Designing an antibody Fv against a Hyphomicrobiales DNA-packaging protein

A loop glycine, flanked by isoleucines, stands out in the mostly helical site considered here. The target is a DNA-packaging protein from Hyphomicrobiales, possibly a single domain of it, and the binder is an antibody Fv. All structures and outcomes below are predictions from a model, untested by experiment.

Target sequence: MSVSLDLLKSQMNLTGTDDDALLSHKIAAAEQWISDQIGKDLAEIDPMPATLTEAVLQLAAAWYEQREAVLIGIGANEVPFGVRDLIRPYREWVL

Starting design: VH: EVQLEESGGGLVTPGGSLRLSCAASGYTFSSYVMSWVRQTPEKRLEWVAFITSRRNRTSYPDTVKGRFTISRDDAKNTLYLQMSSLQSEDTAMYYCTRLDDPEADYWGRGTTLTVSS VL: QAVVTQESALTTSPGETVTLTCRSSTGAIKLYNDVNWVQEKPDHLFTGLIGAFTLRGAGVPVRFSGSLIGGKAALTITGAQTEDEAIYFCALATDGQEVFGGGTKLTVL

Folding the sequences together gives this model.
Amino acid sequence: MSVSLDLLKSQMNLTGTDDDALLSHKIAAAEQWISDQIGKDLAEIDPMPATLTEAVLQLAAAWYEQREAVLIGIGANEVPFGVRDLIRPYREWVL
Amino acid sequence: EVQLEESGGGLVTPGGSLRLSCAASGYTFSSYVMSWVRQTPEKRLEWVAFITSRRNRTSYPDTVKGRFTISRDDAKNTLYLQMSSLQSEDTAMYYCTRLDDPEADYWGRGTTLTVSS
Amino acid sequence: QAVVTQESALTTSPGETVTLTCRSSTGAIKLYNDVNWVQEKPDHLFTGLIGAFTLRGAGVPVRFSGSLIGGKAALTITGAQTEDEAIYFCALATDGQEVFGGGTKLTVL
């Protein structure tokens, strides 16, 4: 399930709707990046663990705040330090 | 209202140097990533350089790395491309662009560089 | 380094819906890679149309829409007009670089 736009906006203390389309894009991008890292589609996880929800929120917020890095394609290398720790327990191993 | 105007193109012999300039107006120049893109005679678009707004980080493709330097003067609202060791493959129309996250980019009208014997 | 592939040419008629595609040699394009669309008209006039896959630039007609479907970026013109005859480039942002497709020449007859 997609992480709530309203939850992200609340966490970032954002009001108004001017950036809603951008914020929704950042949420979807973060969800896809995390899904790729753990080897499982977040949409298939129900209920969503709070730690994965927090990872999506932190990543989307960081990419929104650092739009230059995403714009020129270095955003995947500029992941907040704590996000990798949040997702590590859910990583599927390919053996 | 965003306007980008390139200048400084011309005819250069192989091995030569040239500096392109881009005068920007209609926006807060210092807040945006700026870029140079070129269109070759074969009509291919090739990214040439980025410079970010914060800390002026730069990036280049391998084809120009070490020969081209992008820079900006935020007090003068001007973007530069210093080119050296020019080769015939550098012949192109060079465009100044403002990368407009999240929306569409802005492009100037271009300036022509011809590298020929 | 990715190679970005677009249709070389497409023909449509006024009022028709046409879709241009943009594909990467390295595999499915991801939402975190961002794709932009740019229009070139005959006098070397480049106009940015779409950023971040879907977001229209200021003043861009609503008939232009962008999407990411099945790992390919797409530009759809709903109700094409004769002034839409142009060359359309996609640009993929990845690995700290920008890679342009070869461009699609759209003819509107």

Binder residues are labelled HC (heavy chain) or LC (light chain), and unlabelled residues belong to the target. Numbering is sequential along each chain rather than following an antibody scheme.

At the start, the HC lies against E68, L71 and I72, with salt bridges to R67 and E78. CDR-L1 covers the helical stretch from H25 to D36, while CDR-L3 forms backbone hydrogen bonds with I72 and G73. Each step is compared with the reference, the best design so far, and its substitutions are carried forward only if it ranks better.

Step 1. HC F50I, in CDR-H2, ranks worse than the starting design. Isoleucine still rests against I72, as phenylalanine does, and HC T52 and HC S59 now touch that residue too. However, HC L99 loses its contact with L71. The broad aromatic ring may seat this hydrophobic pair better than a smaller, branched side chain can.

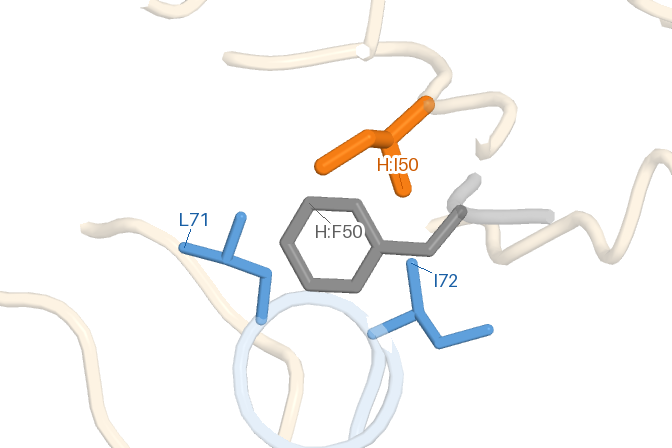
HC F50I near L71 and I72, with the old side chain gray, the new one orange and target residues blue. Throughout, dashed lines are the polar contacts of just the one model drawn; the text follows the consensus of the predictions, so the two can differ.

Step 2. LC Y32H, in CDR-L1, is predicted to weaken binding. Tyrosine lies against Q32, W33 and W63 and hydrogen-bonds to D36. Histidine keeps W63 and picks up A76 but gives up the rest. The shorter, more polar ring probably cannot both cover the tryptophans and reach the carboxylate.

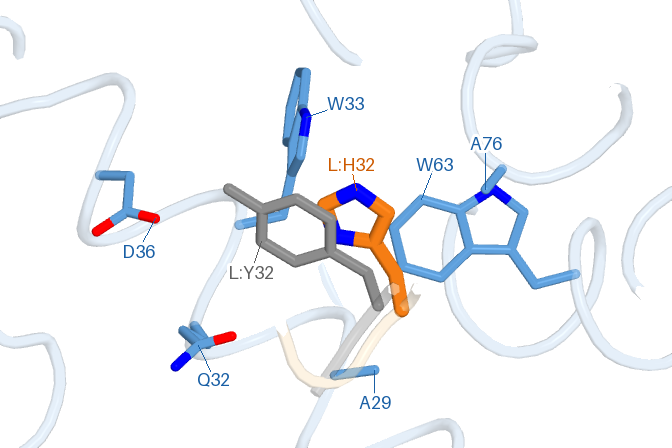
LC Y32H with target residues A29, Q32, W33, D36, W63 and A76.

Step 3. With LC Q97W, in CDR-L3, the design ranks worse. The glutamine's backbone hydrogen-bonds to that of I72, whereas tryptophan loses this bond and only grazes G73. A side chain can matter even where the contact is made by the main chain: the bulky indole probably shifts the loop out of position.

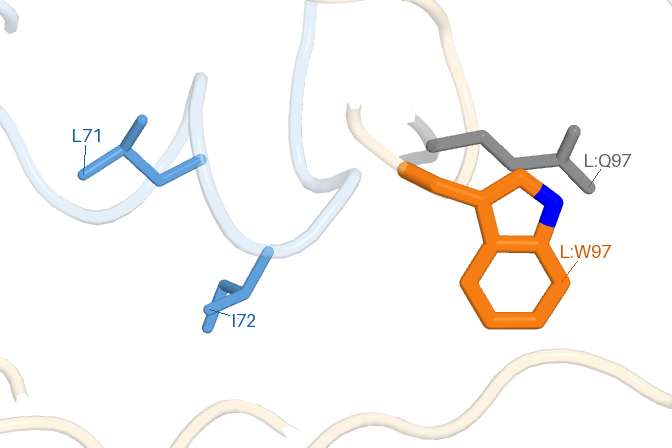
LC Q97W beside target residues L71 and I72.

Step 4. LC L31Y in CDR-L1 and LC F53Y in CDR-L2 together rank far worse. Both tyrosines keep the original contacts, the first with A28, A29 and Q32 and the second with H25. Elsewhere, the hydrogen bonds from LC D34 to H25 and from LC G96 to G73 disappear, and HC D101 trades R67 for K26 as its salt-bridge partner. The added bulk may displace the Fv, but neither substitution can be blamed individually.

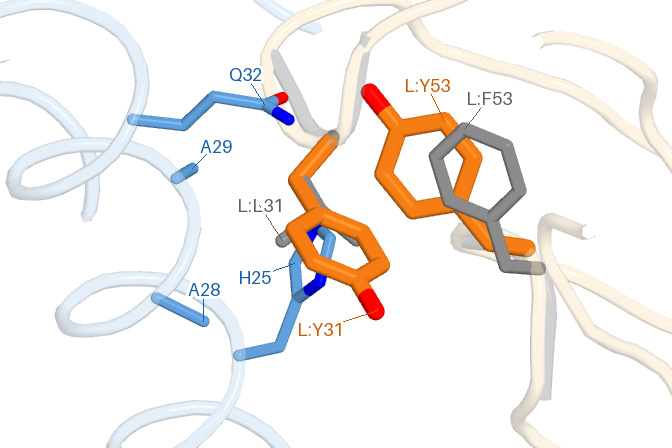
LC L31Y and LC F53Y with target residues H25, A28, A29 and Q32.

Step 5. Combining HC F50L with LC G96S, in CDR-L3, is predicted to weaken binding greatly. In the reference, HC F50 touches I72 and LC G96 bonds to the backbone of G73. The variant cannot be placed reliably on the target, so there are no new contacts to interpret. Loss of the ring, loss of glycine's flexibility, or both could be responsible.

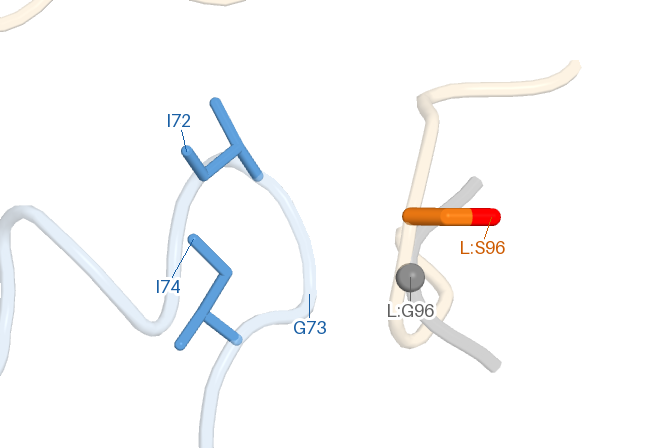
LC G96S near target residues I72, G73 and I74.

Step 6. LC F53I with LC A93S, in CDR-L3, ranks better. Isoleucine gives up the phenylalanine's contact with H25, and serine, like alanine, only skims the region around L71. Meanwhile the LC L31 backbone gains a hydrogen bond to H25 and LC L55 meets L22, although the bonds from LC D34 to H25 and LC G96 to G73 are lost. Removing the ring may let the LC settle differently against the helix, but the two effects are not separated. Both substitutions enter the reference.

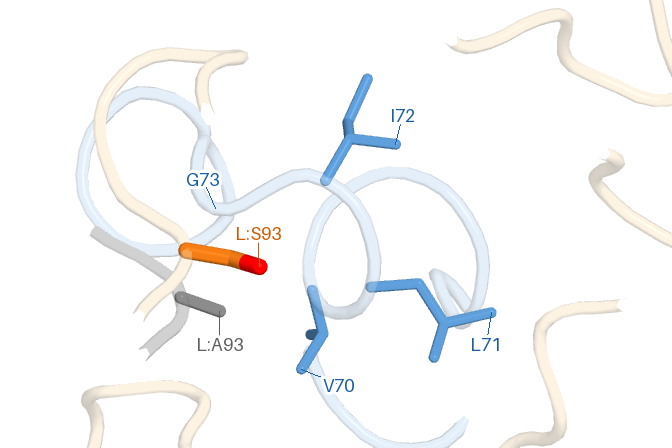
LC A93S with target residues V70, L71, I72 and G73.

Step 7. LC D95E, in CDR-L3, leaves predicted binding essentially unchanged. Glutamate preserves the main-chain hydrogen bond to G73 along with the negative charge. An extra methylene seems to be tolerated without adding anything, and aspartate stays.

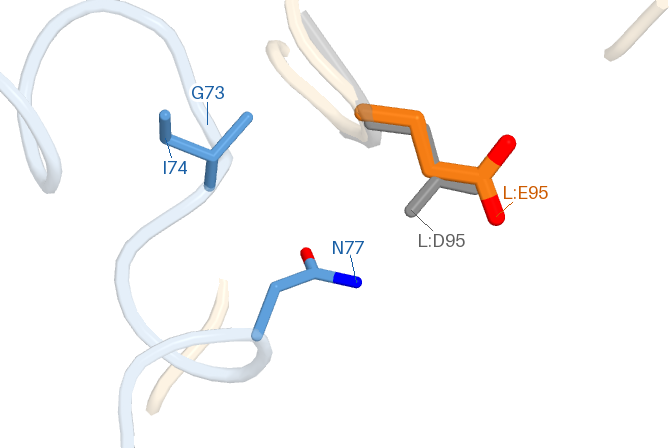
LC D95E near target residues G73, I74 and N77.

Step 8. LC T94L, also in CDR-L3, is predicted to strengthen binding. Neither threonine nor leucine does more than brush I72 and G73, but the neighbouring LC S93 now hydrogen-bonds to the backbone of L71. The benefit is probably indirect: replacing a beta-branched residue may let the loop present the serine hydroxyl more favorably. This design becomes the reference.

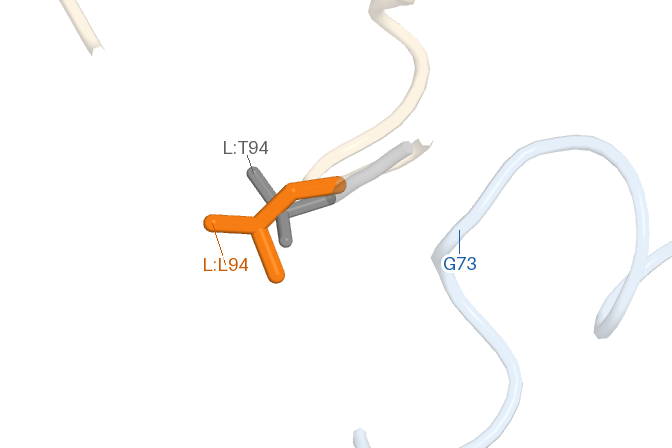
LC T94L beside target residue G73.

Step 9. The pair LC L55W, in CDR-L2, and LC G96L ranks about level with the reference. Tryptophan covers A21 and L22, as leucine does. LC L96 retains the glycine's backbone bond, which in this reference is to I72, and adds nonpolar contact with I72 and I74. In CDR-L1, however, LC L31 loses its hydrogen bond to H25 and its packing against Q32, and LC Y32 leaves A29. Gains and losses may cancel, and neither substitution is kept.

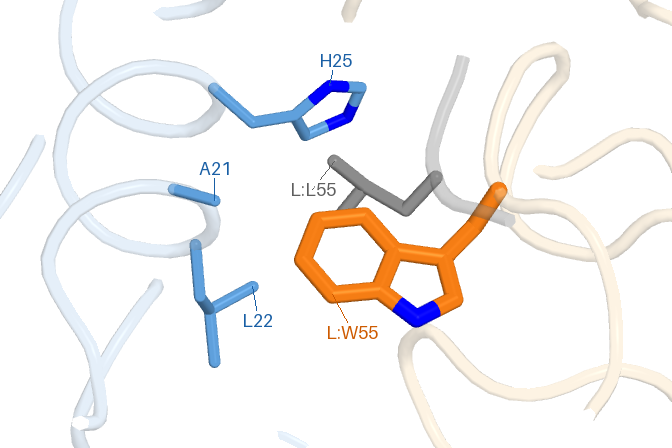
LC L55W with target residues A21, L22 and H25.

Step 10. LC K30R, in CDR-L1, makes no appreciable difference to the ranking. Arginine reproduces both the lysine's contact with Q32 and its salt bridge to D36, although the bond from LC S93 to L71 drops out. Either long, positive side chain appears to suit this acidic spot, and lysine remains.

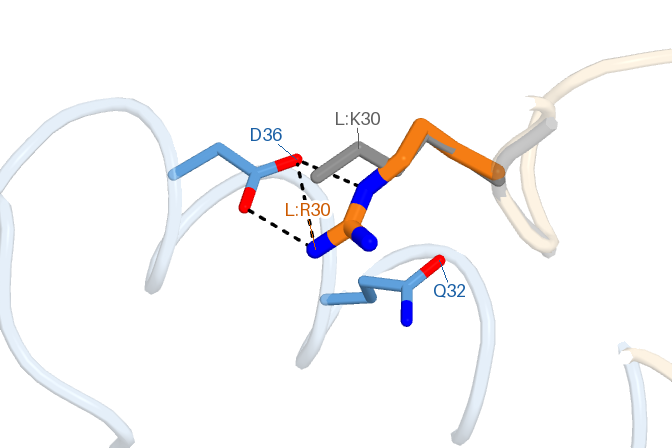
LC K30R with target residues Q32 and D36.

Step 11. A large predicted weakening of binding follows from LC L31P. Leucine lies over A28, A29 and Q32 while its backbone hydrogen-bonds to H25 and Q32. Proline loses those bonds and the contact with A28, and LC K30 no longer leans on Q32. With no amide hydrogen and a constrained backbone, proline probably disrupts the fit of the loop against the helix.

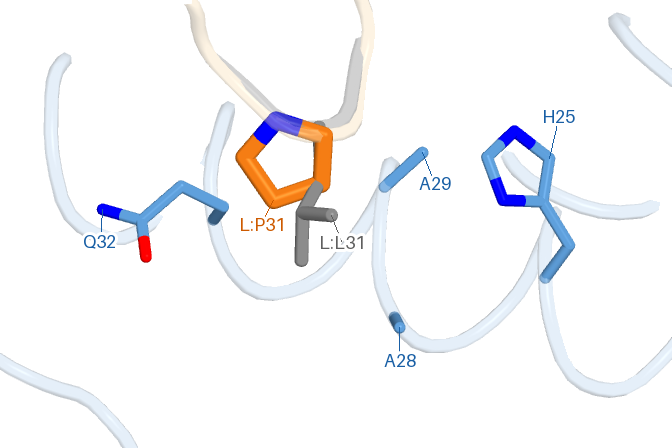
LC L31P with target residues H25, A28, A29 and Q32.

Step 12. LC L55M ranks about the same as the reference and is not adopted. Methionine keeps A21 but loses L22, and LC A52 slips away from H25. That these losses cost so little suggests that this edge of the interface accepts various hydrophobic side chains.

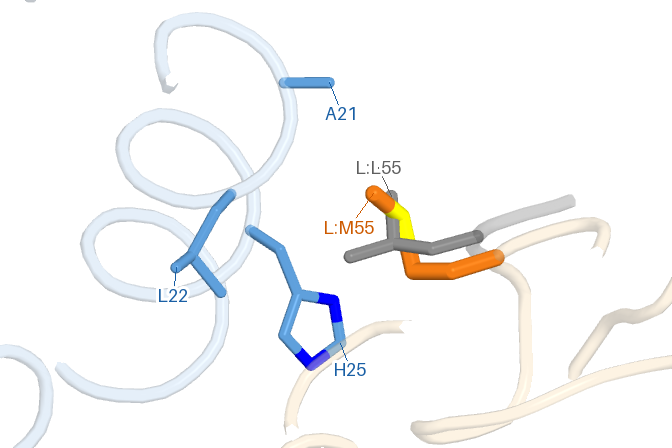
LC L55M near target residues A21, L22 and H25.

Step 13. HC L99D, in CDR-H3, together with LC D95G is predicted to weaken binding. Leucine's contact with L71 dwindles with aspartate, and the glycine no longer forms the backbone bond to G73. A charge is a poor partner for a leucine, and glycine may loosen CDR-L3. Either could account for the result.

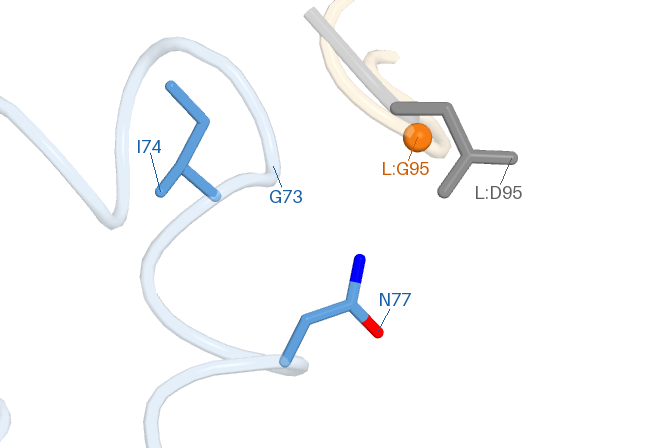
LC D95G near target residues G73, I74 and N77.

Step 14. The design carrying HC R54Y, in CDR-H2, and LC K30V ranks worse. The tyrosine keeps the arginine's backbone hydrogen bond to E68. Valine still touches Q32 but cannot form the salt bridge to D36, which LC Y32 now lies against. The lost charge pair is a plausible cause, though removing an arginine near the acidic E68 may contribute too.

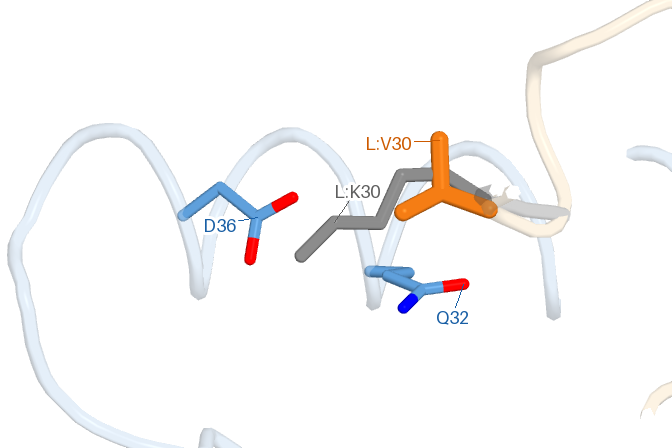
LC K30V with target residues Q32 and D36.

Step 15. LC D95W ranks far worse. The backbone bond to G73 is lost, and tryptophan makes only glancing contact with G73 and N77. The reference's salt bridges from HC R57 to E78 and from HC D101 to K26 also break, and LC L55 leaves L22. Such widespread losses suggest that the large ring disturbs the placement of the whole Fv, which glutamate at this position does not.

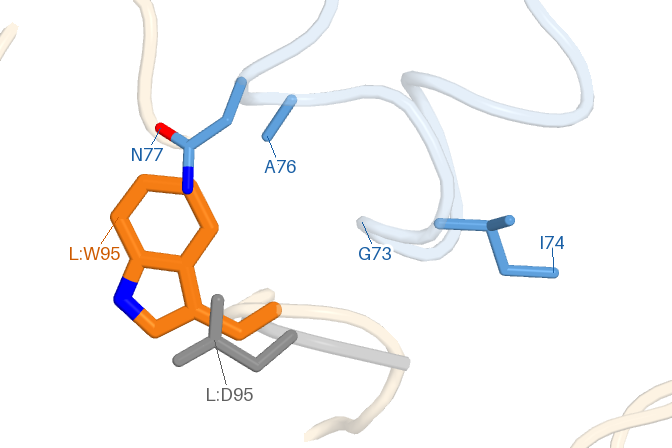
LC D95W with target residues G73, I74, A76 and N77.

Step 16. Together, HC F50L and LC Y32H are predicted to weaken binding severely. They replace the ring against I72 and the tyrosine that spans A29, Q32, W33, W63 and D36, and no dependable model of the complex emerges. LC Y32H is already unfavorable alone in step 2. HC F50L is shared with step 5, which makes it suspect, but it is not tried by itself.

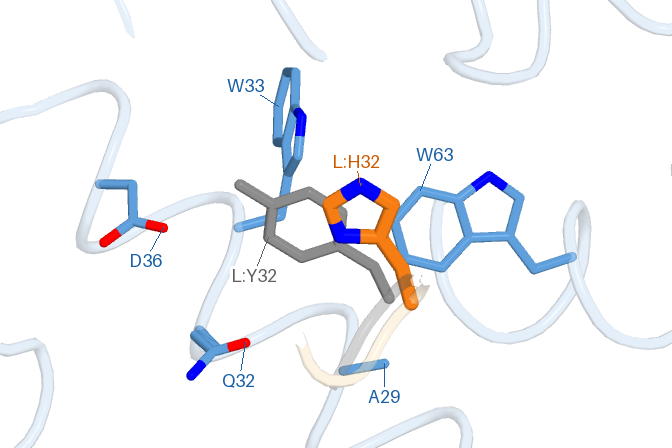
LC Y32H with target residues A29, Q32, W33, D36 and W63.

Step 17. With HC D101E, in CDR-H3, the design ranks better. Aspartate forms a salt bridge with K26 and touches R67 and L71. Glutamate keeps the bridge and the L71 contact, adds L22, and exchanges packing against R67 for a hydrogen bond from its own backbone. The longer side chain probably reaches the lysine more comfortably while offering more nonpolar surface to the leucines. It is carried into the reference.

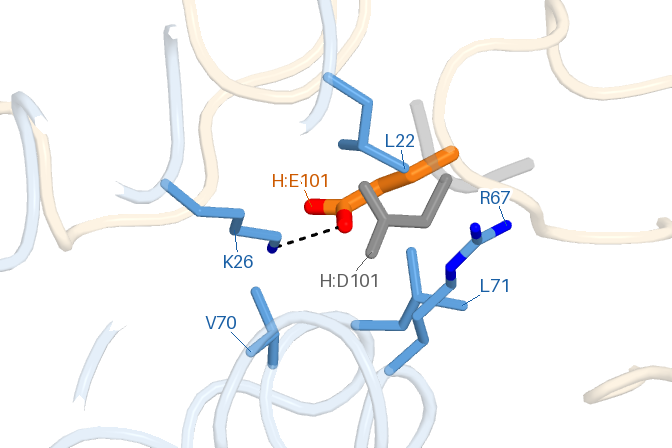
HC D101E with target residues L22, K26, R67, V70 and L71.

Step 18. HC L99V combined with LC S93N ranks worse. Locally little changes: valine lies at the fringe of L71, as leucine now does, and asparagine keeps the serine's hydrogen bond to the L71 backbone. Yet HC E101 moves from L22 and L71 toward R67, and HC R57 loses its salt bridge with E78. New contact between HC F50 and L71 apparently does not compensate, and the contacts do not reveal which substitution causes the shift.

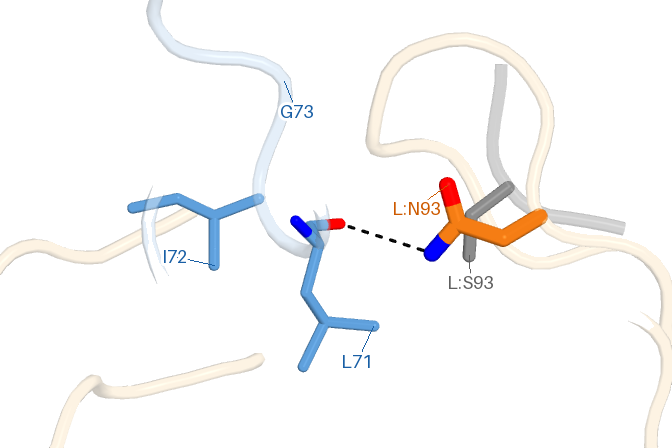
LC S93N near target residues L71, I72 and G73.

The best design overall is that of step 17, carrying HC D101E, LC F53I, LC A93S and LC T94L. It ranks far better than the start, and its interface is predicted with confidence.

Final design: VH: EVQLEESGGGLVTPGGSLRLSCAASGYTFSSYVMSWVRQTPEKRLEWVAFITSRRNRTSYPDTVKGRFTISRDDAKNTLYLQMSSLQSEDTAMYYCTRLDEPEADYWGRGTTLTVSS VL: QAVVTQESALTTSPGETVTLTCRSSTGAIKLYNDVNWVQEKPDHLFTGLIGAITLRGAGVPVRFSGSLIGGKAALTITGAQTEDEAIYFCALSLDGQEVFGGGTKLTVL

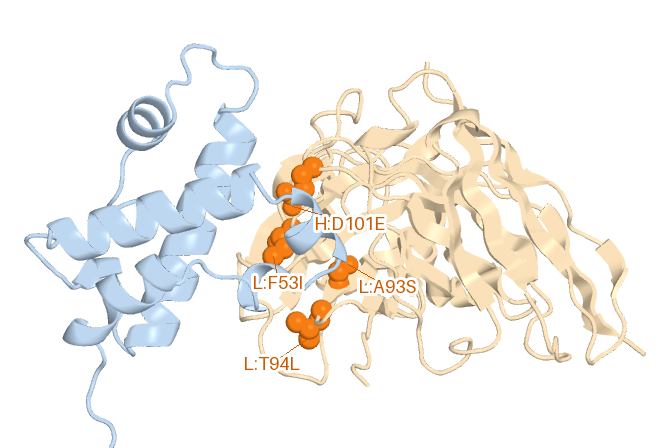
The final complex, with the target pale blue, the binder pale orange and side chains that differ from the start as orange spheres.

The predictions favor a binder that covers L71 and I72 with nonpolar side chains, including an aromatic ring at HC 50, and follows the target backbone from L71 to G73 with hydrogen bonds from CDR-L3. That loop does well with serine at LC 93, leucine at LC 94 and either acidic residue at LC 95. Along the helix, the favored arrangement has leucine at LC 31 over A28 and A29, its backbone bonded to H25 and Q32, and tyrosine at LC 32 reaching W33, W63 and D36.

Complementary charges surround these contacts: lysine or arginine at LC 30 for D36, glutamate at HC 101 for K26, and arginine at HC 57 for E78. CDR-H2 also hydrogen-bonds to E68, while LC 55 tolerates several hydrophobic residues beside A21 and L22. The predictions argue against tryptophan at LC 95 or LC 97, proline at LC 31, and smaller replacements for the rings of HC F50 and LC Y32.